Designing a minibinder for a winged helix-turn-helix protein

The target is a winged helix-turn-helix domain-containing protein from Betaproteobacteria, possibly one domain of it. The site spans helices, a short loop and neighbouring strands.

Target sequence: MTAQNQFDPSDTTKGRQRATLYTDLRKGTVSTIHAREVLGIMSPAARIMELRRQGHKIVTRAARVVDAAGVSHRSAIYELIVGAA

Starting binder, 84 residues: SYEDELQIDFFQGELAALLEENGVFLSPKTVRKIAKNFLKELKKNFPGWFSEKADKKIEKEIDKEVERVKERVEKEGIPDEDDQ

Co-folded model of the target and the binder:
Amino acid sequence: MTAQNQFDPSDTTKGRQRATLYTDLRKGTVSTIHAREVLGIMSPAARIMELRRQGHKIVTRAARVVDAAGVSHRSAIYELIVGAA
Amino acid sequence: SYEDELQIDFFQGELAALLEENGVFLSPKTVRKIAKNFLKELKKNFPGWFSEKADKKIEKEIDKEVERVKERVEKEGIPDEDDQ
Repeated sequence: MTAQNQFDPSDTTKGRQRATLYTDLRKGTVSTIHAREVLGIMSPAARIMELRRQGHKIVTRAARVVDAAGVSHRSAIYELIVGAA
Repeated sequence: SYEDELQIDFFQGELAALLEENGVFLSPKTVRKIAKNFLKELKKNFPGWFSEKADKKIEKEIDKEVERVKERVEKEGIPDEDDQ
């Protein structure tokens, strides 16, 4: 545990989540289901909004995605556009 | 519930993307509040909202909500206390 986590833990957690999400977006698309179930990010939409505000171009598409239990959900699919003007 | 949290996040993402395309930039907390109310109204007014057959209708309802939010922001200004 570092001092950074103590004096603004909400920002630190969000910062780590944004970094994790950005790393996966560089590899391919990321769904809300994947972000929650695999990456442990409970509010992916909020992190995406923050990434956009940092200047990243991220396209959102709606799709139905089956979760680990086999249940179909509406999920956002996020795609990072690298080099977009 | 888990399903509600998942669908609130979905609607937050859809609303945020469309609002930003329309030049409306609200905090994540504000858009999540809008998404919560939107889901509440969907459940009340559209019993089959979770069905794949309802997806087109849901898209239309999202577009209507974007317009309502745009009008509210024009009249009342952007909320300034939403990043907590």

The binder's first helix lies across target A45, M49, H73 and R74, while a later loop and its third helix meet target R64 and R74. Every structure and binding outcome here is a computed prediction, not a measurement. All mutations are in the binder, and each candidate is built on and compared with the best design so far.

1. Q: Do D9->S, F10->I, W49->E and D55->G hurt predicted binding? A: Yes, severely. In the starting binder, D9 hydrogen-bonds to the target's A45 backbone, F10 rests on its strands, W49 makes a backbone bond to target R74, and D55 pairs with target R64 and R74. The candidate cannot be placed reliably, and no single mutation can be blamed.

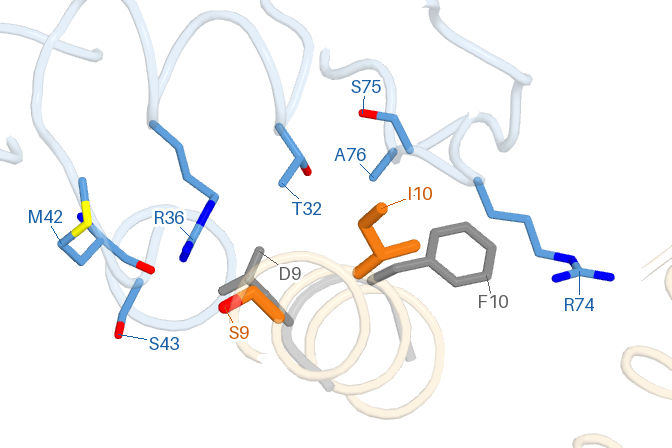
D9->S and F10->I are overlaid on the earlier pose near target S43 and R74, with old side chains gray, new ones orange and target residues blue. Dashes in these pictures mark polar contacts in a single prediction; the text follows the consensus of the predictions, so the two can differ.

2. Q: Do P28->W and F50->G reduce predicted affinity? A: Yes, sharply. In helix 2, binder W28 keeps proline's contacts with target A46 and M49 and adds A45, while loop residue G50 retains the backbone bond to target R64. Binder D9 loses its hold on target P44 and A45, perhaps crowded by the tryptophan.

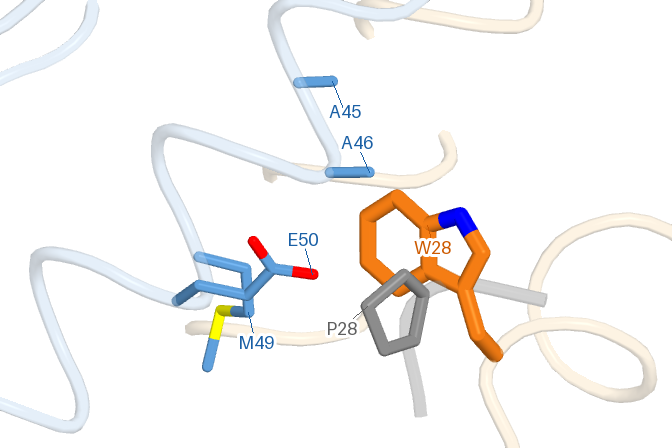
P28->W is shown with target A45, A46 and M49.

3. Q: What is the predicted binding consequence of A17->I and D55->G? A: Reduced binding. Binder I17 packs against target R52, which alanine only grazes, but G55 forfeits both salt bridges to target R64 and R74. Hydrogen bonds from binder Q7 and F50 also go. These losses probably outweigh the added packing.

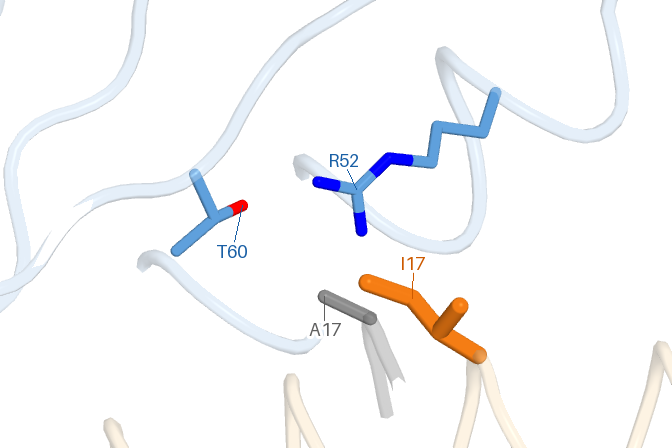
A17->I is shown with target R52 and T60.

4. Q: Do Y2->Q and D9->F hurt modelled binding? A: Yes, greatly. Binder Y2 originally hydrogen-bonds to target E37, and D9 to the target's A45 backbone. No dependable pose emerges for the candidate. A phenyl ring cannot replace aspartate's hydrogen bond, which may contribute.

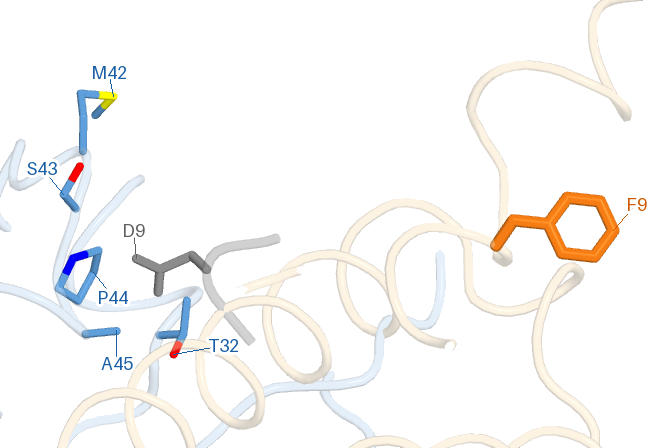
D9->F is overlaid on the earlier pose near target P44 and A45.

5. Q: Do E5->Q, Q7->V, V31->I and I58->L reduce expected affinity? A: Yes, by a lot. Binder V7 lacks glutamine's bond to the target's R74 backbone, and I31 only skims target M49, where valine packs. Binder position 5 stays marginal, and L58 gains packing on target R74. The lost polar contact may matter, though binder L6 and F10 also lose some packing.

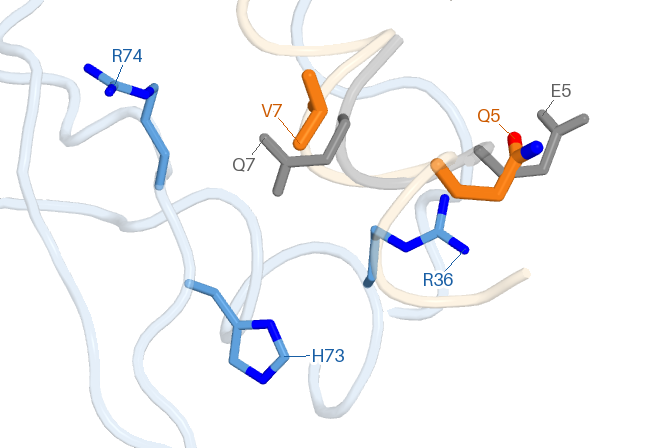
Q7->V and E5->Q are shown with target R36, H73 and R74.

6. Q: How do Q12->M and F50->G affect predicted binding? A: They enhance it, and both are carried forward. Binder position 12, in helix 1, moves from target A45 and M49 to A45 and A46, small nonpolar residues that plausibly suit methionine. Binder G50 keeps the backbone bond to target R64. Binder D9 gains a hydrogen bond to target S43, and binder A17 meets target T60. Neither mutation can be credited alone.

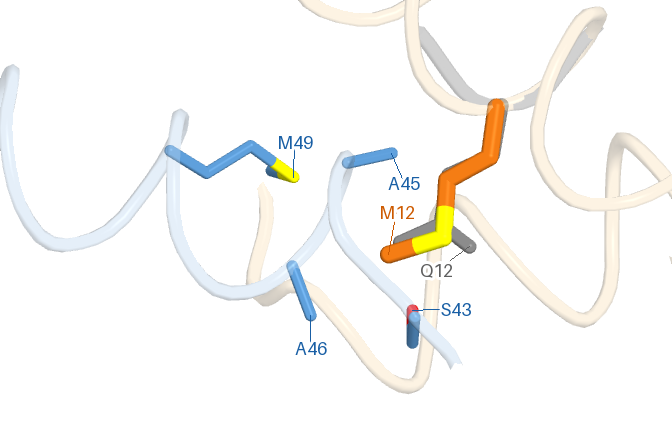
Q12->M is shown with target A45, A46 and M49.

7. Q: Do E5->D, Q7->E, E14->M and G50->F hurt computed binding? A: Yes, badly. Binder position 5 remains peripheral and M14 gains packing on target T60, but the pose shifts. Binder E7 loses glutamine's bonds to target R74, and F50 loses the backbone bond to target R64. Glutamate lacks glutamine's hydrogen-bond donor, a possible cause.

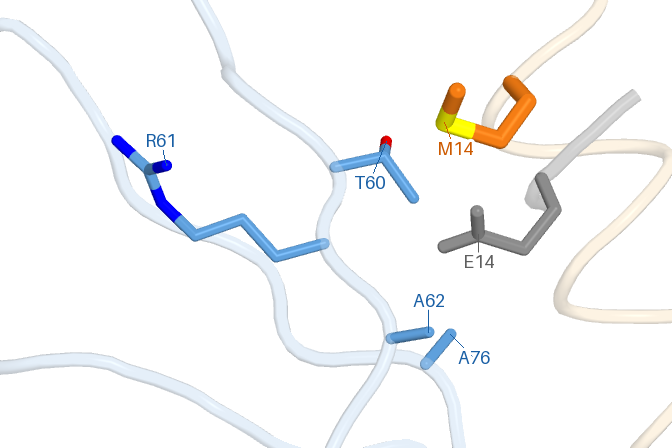
E14->M is shown with target T60, R61 and A62.

8. Q: Do E21->K and D55->E reduce predicted affinity? A: Yes, steeply. Binder position 21 has no lasting contact either way. Binder E55 keeps the salt bridge to target R64 but only packs against R74, while binder L6, Q7 and D9 shed contacts. These modest changes do not clearly explain so large a drop.

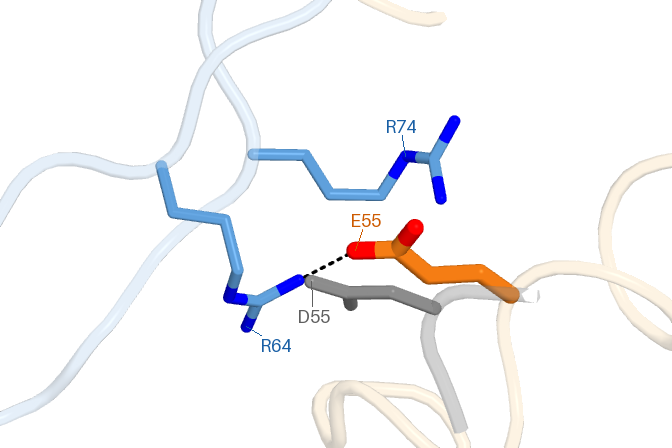
D55->E is shown with target R64 and R74.

9. Q: What do L6->P and D9->L mean for modelled binding? A: Greatly reduced binding. Beforehand, binder L6 sits against target I33 and H73, and binder D9 bonds to target S43 and A45. Afterwards, no trustworthy pose is found. Proline may disrupt helix 1, and leucine's side chain cannot hydrogen-bond.

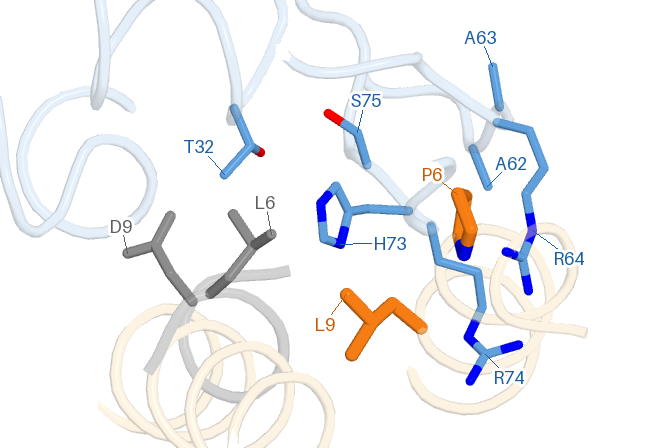
D9->L and L6->P are overlaid on the earlier pose near target T32 and H73.

10. Q: Do Y2->K, Q7->Y, G13->A and D55->E hurt predicted binding? A: Yes, they do. Binder K2 trades a hydrogen bond to target E37 for salt bridges with E37 and D67. Binder A13 engages target R52, T60 and Y78, where glycine makes little contact. However, binder Y7 merely packs against target R74, E55 loses the bridge to target R64, and D9 leaves target S43. The gains apparently cannot offset these lost polar contacts.

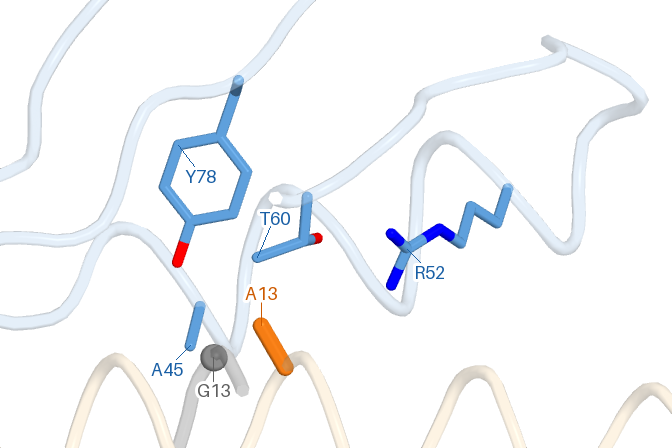
G13->A is shown with target R52, T60 and Y78.

11. Q: Do E3->I, D9->K, S51->I and E52->R reduce computed affinity? A: Yes, drastically. The replaced residues contact target H73, the S43 to A45 stretch and R64, and the candidate has no reliable placement. Binder K9 puts positive charge at the start of a target helix, and R52 puts it near target R64. Both are plausibly unfavourable.

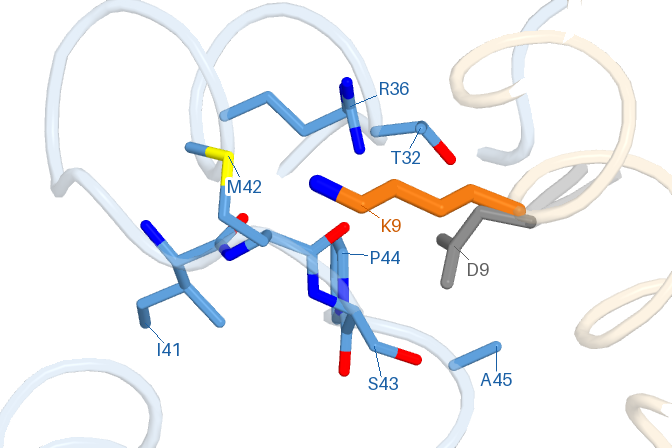
D9->K is overlaid on the earlier pose near target R36, S43 and A45.

12. Q: What is the expected effect of Y2->K, E20->D, P28->W and W49->E? A: Weaker predicted binding. Binder K2 loses the bond to target E37, and E49 the backbone bond to target R74. Binder D20 switches its salt bridge from target R52 to R53, while W28 keeps proline's partners. Binder Q7 also loses its bonds to target R74, so a looser hold there may contribute.

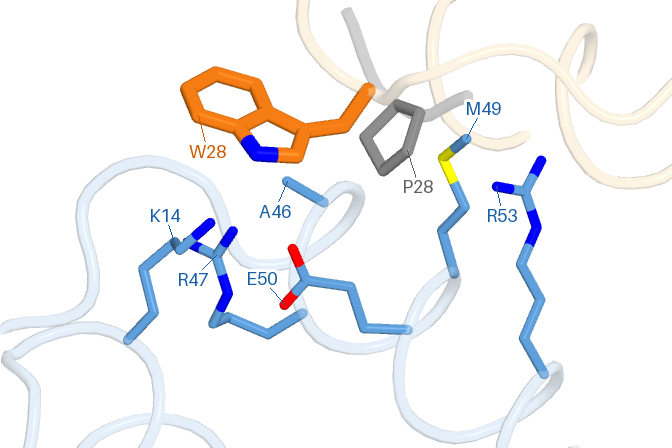
P28->W is shown with target A46, M49 and R53.

13. Q: Do D9->E, E14->M, E20->T and D83->E hurt predicted binding? A: No, they help, and all are carried forward. Binder E9 preserves the hydrogen bonds to target S43 and A45. Binder M14 packs against target R61 and A62, which glutamate only brushes. Binder T20 gives up the bridge to target R52, and position 83 still has no stable contact. Extra packing with the acid retained may explain the gain, though no mutation is isolated.

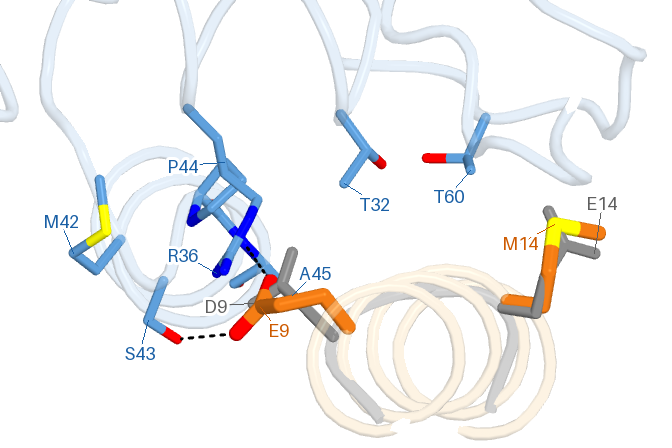
D9->E and E14->M are shown with target S43, A45 and T60.

14. Q: Do E9->Q and I58->T reduce modelled affinity? A: Yes, strongly. Binder Q9 keeps the bond to the target's A45 backbone but loses that to S43, and binder T58 lacks isoleucine's packing on target R74. The binder shifts, and its M14 leaves target R61 and A62. Charge at position 9 may matter, as may the lost packing.

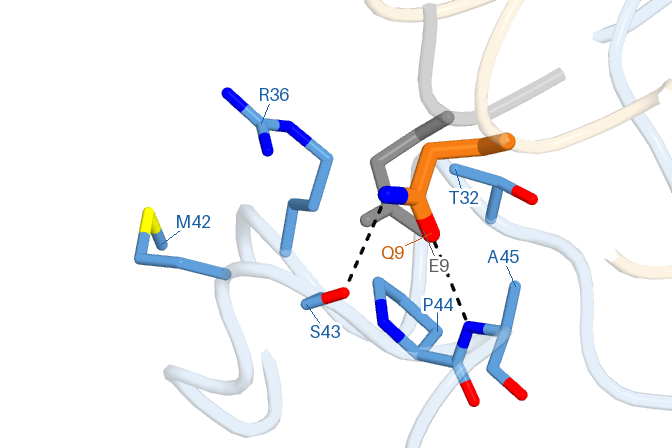
E9->Q is shown with target T32, S43 and A45.

15. Q: What is the computed binding consequence of S51->E and D55->E? A: Essentially unaltered binding, so neither is kept. Binder position 51 moves its backbone bond from target R64 to R74, while E55 bridges only to target R64. The salt bridge to target R74 therefore seems dispensable here.

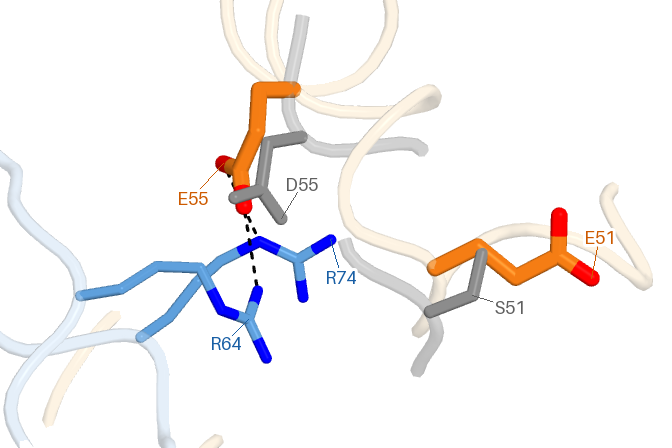
D55->E and S51->E are shown with target R64 and R74.

16. Q: Do L6->I and Q7->H hurt expected binding? A: Yes, severely. Binder I6 keeps target I33 and H73 but loses R36, and binder H7 makes none of glutamine's bonds to target R74. The pose changes, separating binder M12 from target A45 and A46. The original pair probably helps seat helix 1.

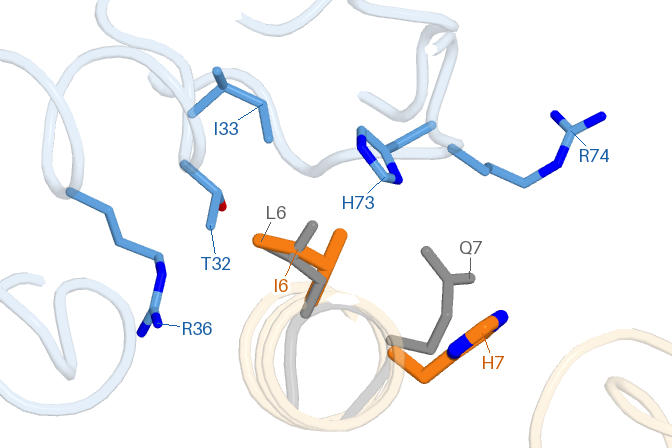
L6->I and Q7->H are shown with target I33, R36, H73 and R74.

The best design overall is candidate 13: SYEDELQIEFFMGMLAALLTENGVFLSPKTVRKIAKNFLKELKKNFPGWGSEKADKKIEKEIDKEVERVKERVEKEGIPDEDEQ

It carries D9->E, Q12->M, E14->M, E20->T, F50->G and D83->E. Its interface is modelled with confidence, and it is predicted to bind far better than the start.

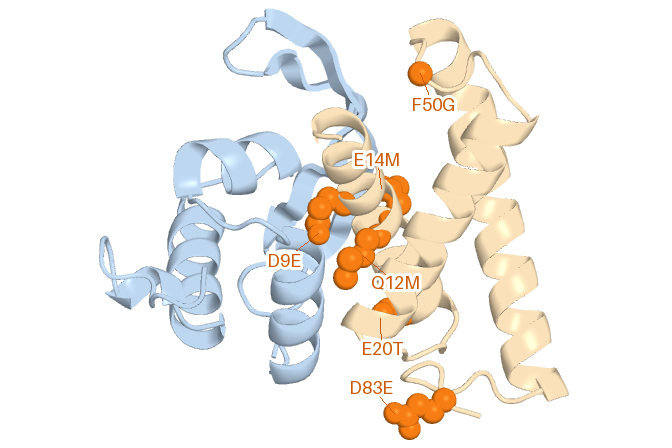
The final complex shows the target in pale blue, the binder in pale orange and the changed side chains as orange spheres.

The predictions favour an interface carried by binder helix 1, although combined mutations leave each preference an inference. They favour leucine at 6 against target I33 and H73, glutamine at 7 bonding to target R74, and an acid at 9 bonding to target S43 and A45. Nonpolar packing comes from binder F10 and M14 on the target's strands, and from binder M12, P28 and V31 on the target helix bearing A45, A46 and M49. Backbone bonds from binder positions 49 to 51 and an acid at 55 hold target R64 and R74. The predictions disfavour a nonacidic residue at 9, replacing L6 or Q7, tryptophan at 28 and glycine at 55.